# Side-chain swaps in a minibinder against phage repressor protein C

The target is phage repressor protein C from Prevotellaceae, possibly just one domain of it.

Target sequence: MNTNKMNSCNIRKINDGISQRFVQTAEELRLTGAQLFRDGVVANEQVLSKIKHGWQKPSEKSINLFCKKYDVSLGWMYSGEGKPYPNKNDQSEKCKNVGDVMLLYNTGFDSCLDNKGQLVATGNEVSILFPKAGDTDFWCINYDNSLMPVIMPGDTIALKKLDAWQEYIPGDYICVFVTDSYKILRKVSARQDDEQNISIIQMEDGEAVESKIPKNIIVEVYKVVGYYRKL

Starting minibinder: MSEKLVKAFMDALENAIDADVLDVETEGDRIKITDEELDKLMEIQLAVLEDFGLPTDDSDMLDYAMNMQIEALKRLKRIRRAAQ

All structures and binding effects here are computed rather than measured, and they could be mistaken.

## D57L and S59A

Binder D57 is a loop residue with no lasting target contact. Binder S59, in helix 3, hydrogen-bonds to the backbone of target K57 and rests against target S59. Predicted binding places this mutant far below the starting design, which remains the parent sequence.

No reliable pose emerges. Alanine lacks serine's hydroxyl, so a lost hydrogen bond is a plausible cause, though D57L may contribute.

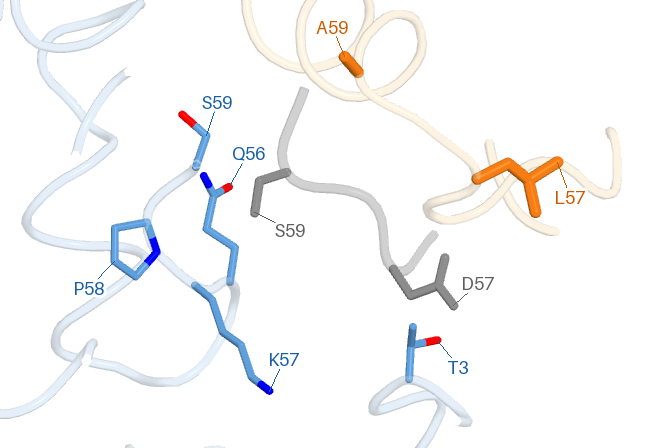
S59A and D57L overlaid on the parent's pose near target K57 and S59, with old side chains gray, new ones orange and target residues blue. These views use one predicted model apiece and draw its polar contacts as dashes; some don't hold up in repeat predictions, and the text doesn't count them.

## I33Q and L62F

Binder loop residue I33 lies against target Q46. In helix 3, L62 touches target Q56, and its backbone hydrogen-bonds to target K50. The mutant's predicted binding is greatly diminished.

Its placement on the target is uncertain. Glutamine makes a nonpolar contact polar and phenylalanine adds bulk, and either could spoil the fit.

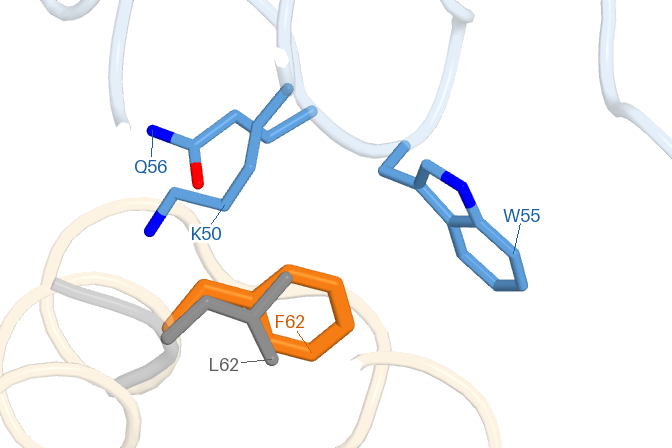
L62F beside target K50, W55 and Q56.

## I33F and D60N

This mutant swaps the isoleucine beside target Q46, along with binder D60, which only grazes target S59. The expected consequence is weaker binding.

Again there is no dependable pose to inspect. An aromatic ring may suit the loop poorly, but its effect cannot be separated from the loss of D60's charge.

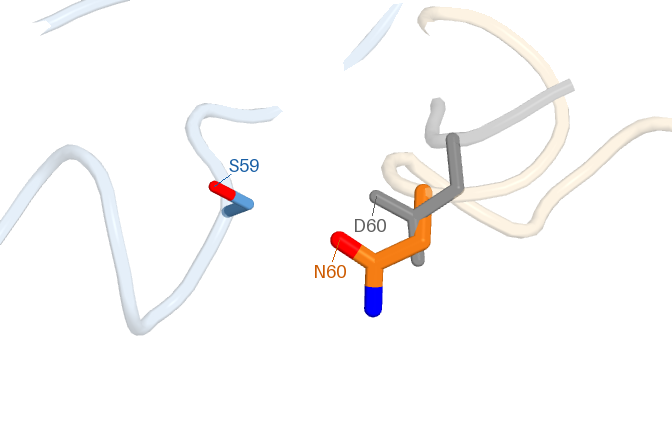
D60N beside target S59.

## D39Y and L62N

Binder D39, in helix 2, hydrogen-bonds to target H53 and W55 and lies against the latter. L62 contacts target K50 and Q56. The prediction puts this pair far below the parent sequence.

The complex is too uncertain to read. Tyrosine may crowd the space near target W55, while asparagine gives up leucine's nonpolar surface.

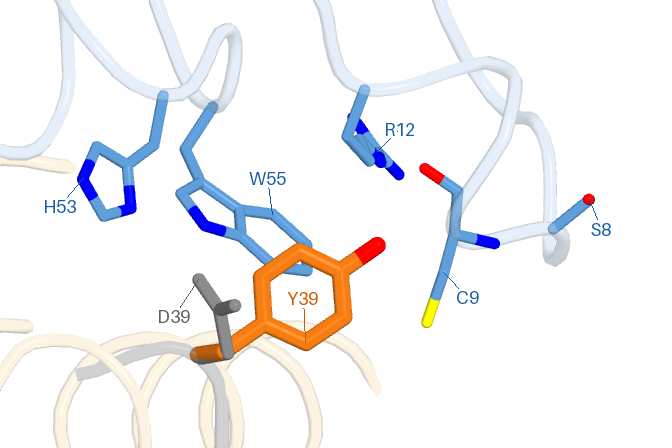
D39Y overlaid on the parent's pose near target R12, H53 and W55.

## L38M and T56G

Binder L38 sits in helix 2 against target S49 and K50, while loop residue T56 has no regular partner on the target. For this mutant, modelled binding falls sharply.

No trustworthy pose results, so contacts cannot explain the drop. Both swaps add flexibility, which might loosen the binding surface.

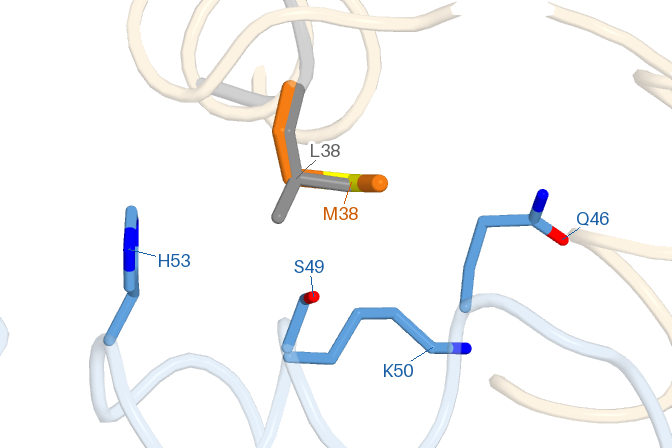
L38M overlaid on the parent's pose near target Q46, S49, K50 and H53.

## I33P and Q69M

Binder I33 leans on target Q46, and Q69 in helix 3 makes no consistent target contact. The predicted consequence is much stronger binding, and this mutant becomes the parent sequence.

P33 only brushes target Q46, and M69 stays off the target. The changes lie elsewhere: binder I31 and L38 now press against Q46, and I31 adds a backbone hydrogen bond to it. Meanwhile binder D39 loses its hydrogen bond to target H53, D63 its salt bridge to target K50, and M66 its contact with Q46.

Proline restricts the backbone and may hold the loop in a useful shape, although Q69M could also help from within the binder.

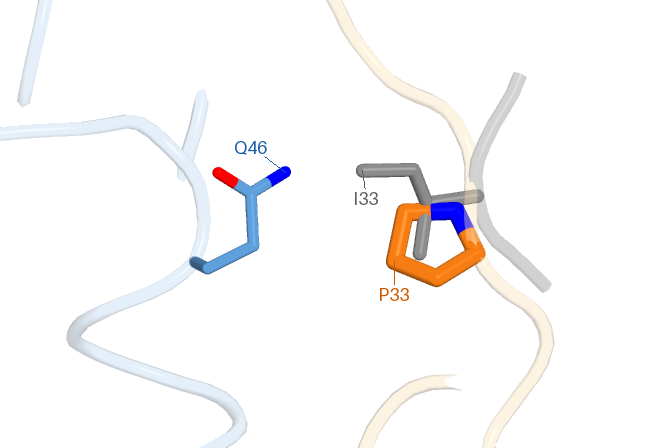
I33P beside target Q46.

## D11E and E43I

Binder D11, in helix 1, has no stable target contact, and E43 in helix 2 skims target W55. The computed result is about level with the parent sequence, so neither swap is kept.

I43 reaches target M6, a reasonable nonpolar partner, while E11 makes no lasting contact. The new contact brings no clear net gain in this mutant.

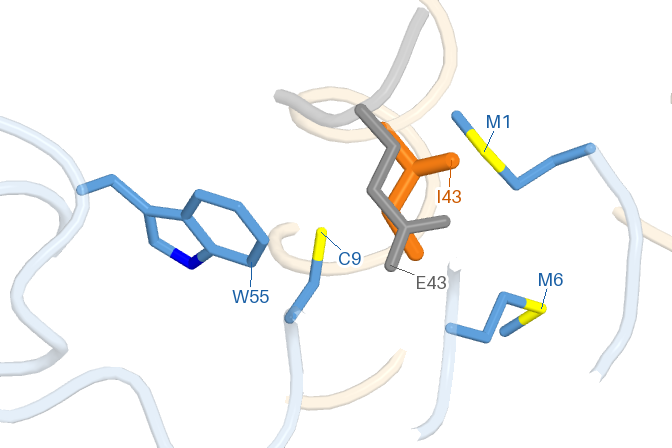
E43I among target M1, M6, C9 and W55.

## E37Q and M66F

Binder E37, in helix 2, does not steadily touch the target. M66, in helix 3, rests against target N44 and K50. Predicted binding is enhanced, and both swaps join the parent sequence.

F66 keeps those partners and adds target Q46, while Q37 remains uninvolved. A broad ring probably covers the carbon portions of these polar side chains well, though removing E37's charge may matter too.

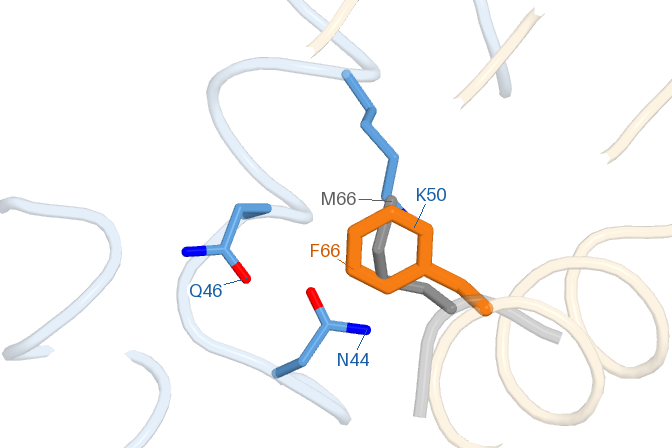
M66F beside target N44, Q46 and K50.

## L46W and F66K

Binder L46, in helix 2, touches target W55, and F66 spans target N44, Q46 and K50. The expected consequence is far weaker binding.

The mutant has no convincing pose. Lysine would bring a positive charge close to target K50, and tryptophan may be too large beside target W55.

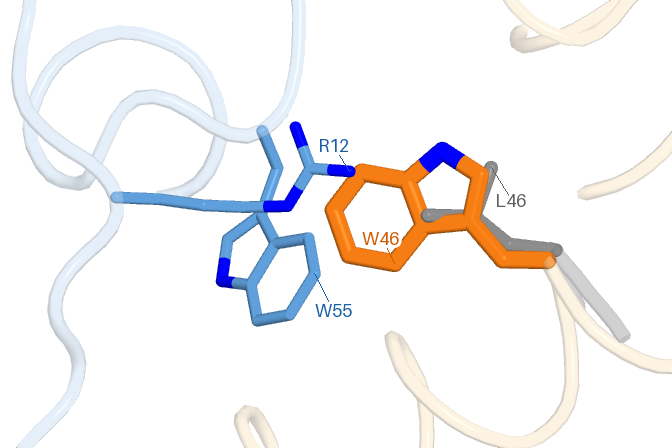
L46W overlaid on the parent's pose near target R12 and W55.

## I31R and N67H

Binder I31 lies against target Q46. N67, in helix 3, hydrogen-bonds to target N44 and the backbone of target A43. Modelling places this mutant far below the parent sequence.

Neither new residue holds a target contact. The binder shifts, losing the salt bridge from R30 to target E45 and the contact between L46 and target W55. Compact nonpolar packing at 31, asparagine's hydrogen-bond geometry at 67, or both may help fix its position.

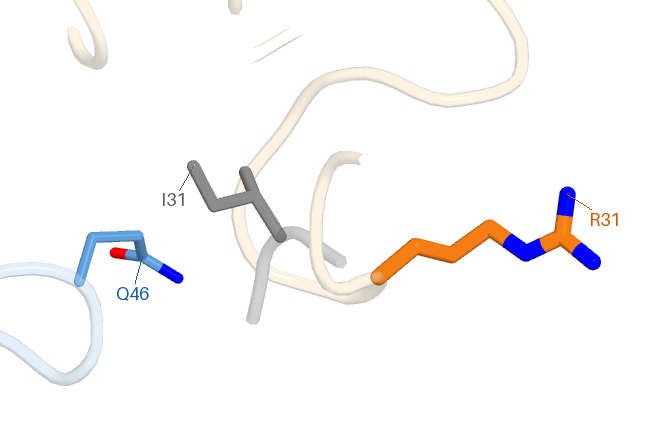
I31R beside target Q46.

## R30N and E43S

Binder loop residue R30 forms a salt bridge with target E45, and in the current parent E43 rests against target W55. The mutant's computed binding is greatly reduced.

N30 makes no steady contact, S43 hardly reaches W55, and binder I31 comes away from target Q46. Short, neutral asparagine cannot replace the charge pair, which may also steady the neighboring loop, but E43S could share the blame.

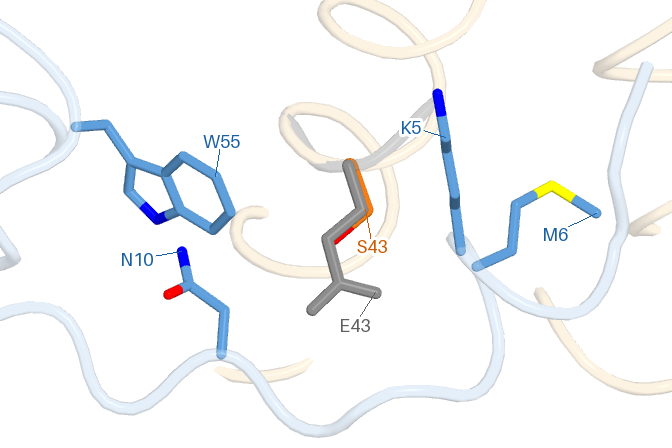
E43S near target M6, N10 and W55, with the old binder overlaid on the new pose.

## L38E and F66Y

Binder L38 contacts target Q46, S49 and K50, and F66 contacts target N44, Q46 and K50. The predicted consequence is a large loss of binding.

Y66 retains its partners, but E38 keeps only Q46. The pose moves, and binder E43 leaves target W55. This points toward a need for leucine's nonpolar surface, even with a positive lysine nearby, although tyrosine's hydroxyl cannot be cleared.

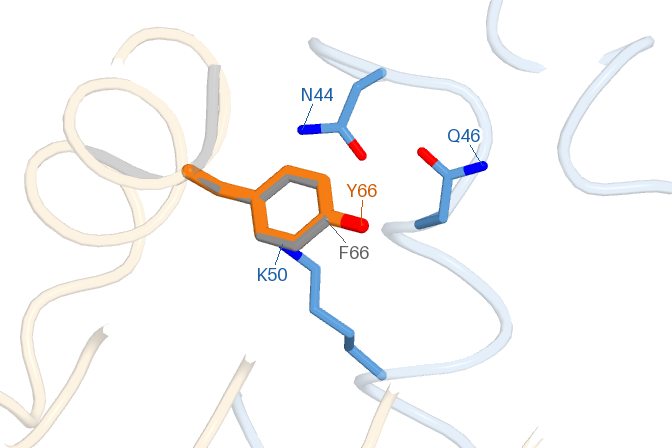
F66Y near target N44, Q46 and K50, with the old binder overlaid on the new pose.

## R30K and E43M

Binder R30 pairs with target E45, and E43 lies along target W55. Predicted binding puts the mutant below the parent sequence.

K30 still forms the salt bridge and M43 still touches W55, so the contacts do not explain the decline. Arginine's broader charged group may suit E45 better, but this pair does not isolate that effect.

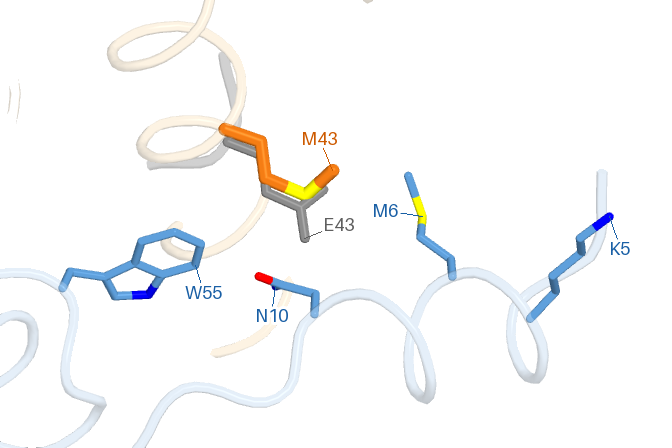
E43M among target K5, M6, N10 and W55.

## P33K and S59Y

Binder P33 now sits against target Q46, and S59 hydrogen-bonds to the backbone of target K57. For this mutant, expected binding is severely diminished.

No clear pose is found. Lysine removes proline's constraint on the loop, and tyrosine carries its hydroxyl on a much larger side chain that probably cannot stand in for serine.

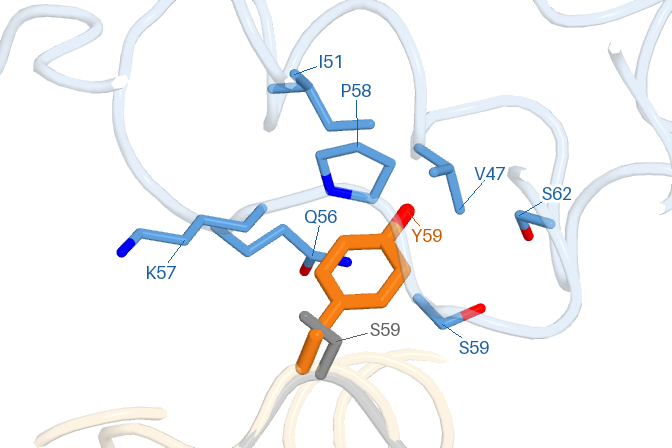
S59Y overlaid on the parent's pose near target Q56, K57, P58 and S59.

## P33V and F66M

Binder P33 and F66 both touch target Q46, with F66 also covering target N44 and K50. The modelled consequence is weakened binding.

V33 just grazes Q46, and M66, binder I31 and L38 all lose their packing against it. Binder E43 also leaves target W55, though L62 regains its backbone hydrogen bond to target K50. The result supports the idea that enclosing Q46 matters, without showing which swap costs more.

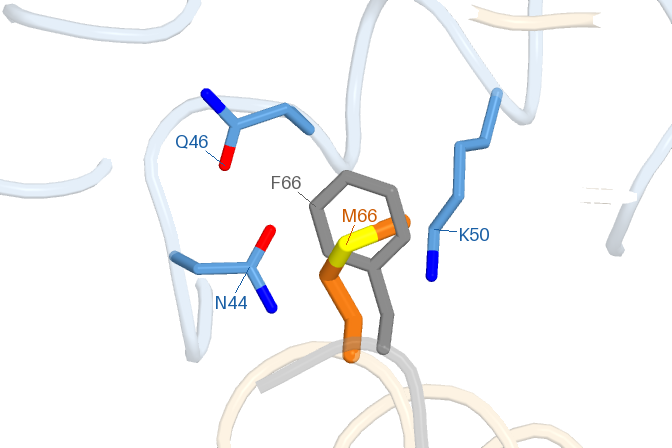
F66M beside target N44, Q46 and K50.

## D39G and E43D

Binder D39 and E43 both lie against target W55, and D39 hydrogen-bonds to it. The prediction places this mutant roughly level with the parent sequence, which is retained.

The pose shifts: G39 brushes target C9 and W55, and D43 settles against C9. Binder L38 trades target S49 for W55, while L46 loses W55 and F66 loses target K50. The new contacts apparently offset the losses, suggesting that D39's hydrogen bond is replaceable.

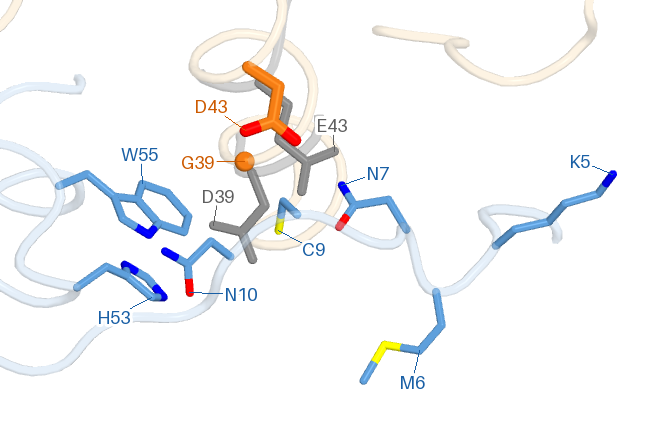
E43D and D39G near target C9, H53 and W55.

## E43H and S59G

Binder E43 touches target W55, while S59 contacts target S59 and hydrogen-bonds to the backbone of target K57. The mutant's predicted binding drops steeply.

H43 still lies against W55, but G59 has no lasting contact. Losing the serine is the likelier cause, since glycine removes the hydroxyl and tends to destabilize helices, though it is not tested alone.

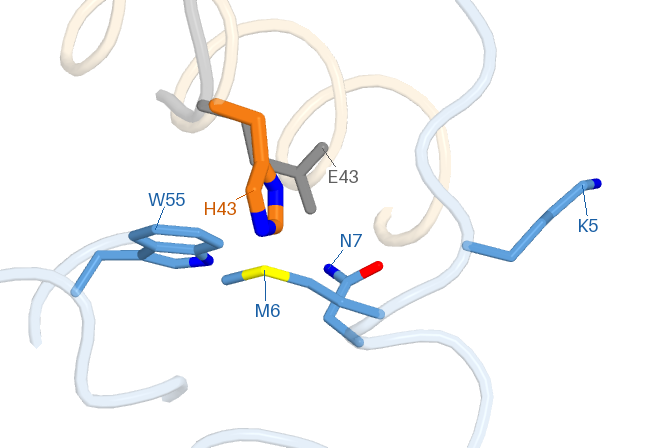
E43H among target K5, M6, N7 and W55.

## K32F and E43I

Binder loop residue K32 has no steady target partner, and E43 rests on target W55. The expected consequence is stronger binding, and both swaps are kept.

I43 contacts target M1, K5 and M6. Binder V21 and I44 also gain M6, and A47 gains M1, forming a nonpolar patch around the target's N-terminal methionines. F32 stays off the target. That patch is a plausible source of the gain, but E43I with D11E made no clear difference in an earlier parent, so K32F or the intervening swaps may matter.

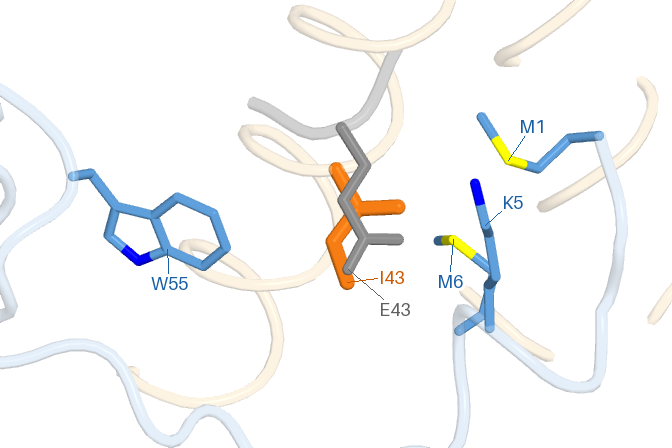
E43I among target M1, K5, M6 and W55.

## The resulting design

The best design overall carries K32F, I33P, E37Q, E43I, M66F and Q69M. It is predicted to bind far better than the start, with a confidently modelled interface.

Final sequence: MSEKLVKAFMDALENAIDADVLDVETEGDRIFPTDEQLDKLMIIQLAVLEDFGLPTDDSDMLDYAFNMMIEALKRLKRIRRAAQ

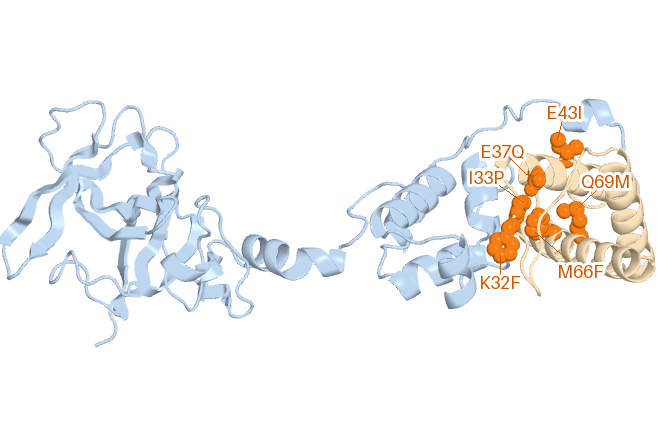
The whole final complex, with the target pale blue, the binder pale orange and side chains that differ from the start as orange spheres.

## What this target wants

The predictions favor nonpolar packing around target Q46, supplied by binder I31, P33, L38 and F66, with the last two also covering target K50. Binder M42 and L46 lie against target W55, and L62 against target Q56. Nonpolar residues at binder 21, 43, 44 and 47 extend the interface to target M1 and M6.

Around that packing, they favor specific polar partners: binder R30 for target E45, a small hydroxyl at binder 59 for the backbone of target K57, and binder N67 for target A43 and N44. Binder position 39 appears more forgiving, at least of a smaller residue.

Because every swap came in a pair, the warnings are inferences. The predictions argue against charges at binder 31, 38 and 66, large rings at 39, 46, 59 and 62, and giving up R30, P33 or S59.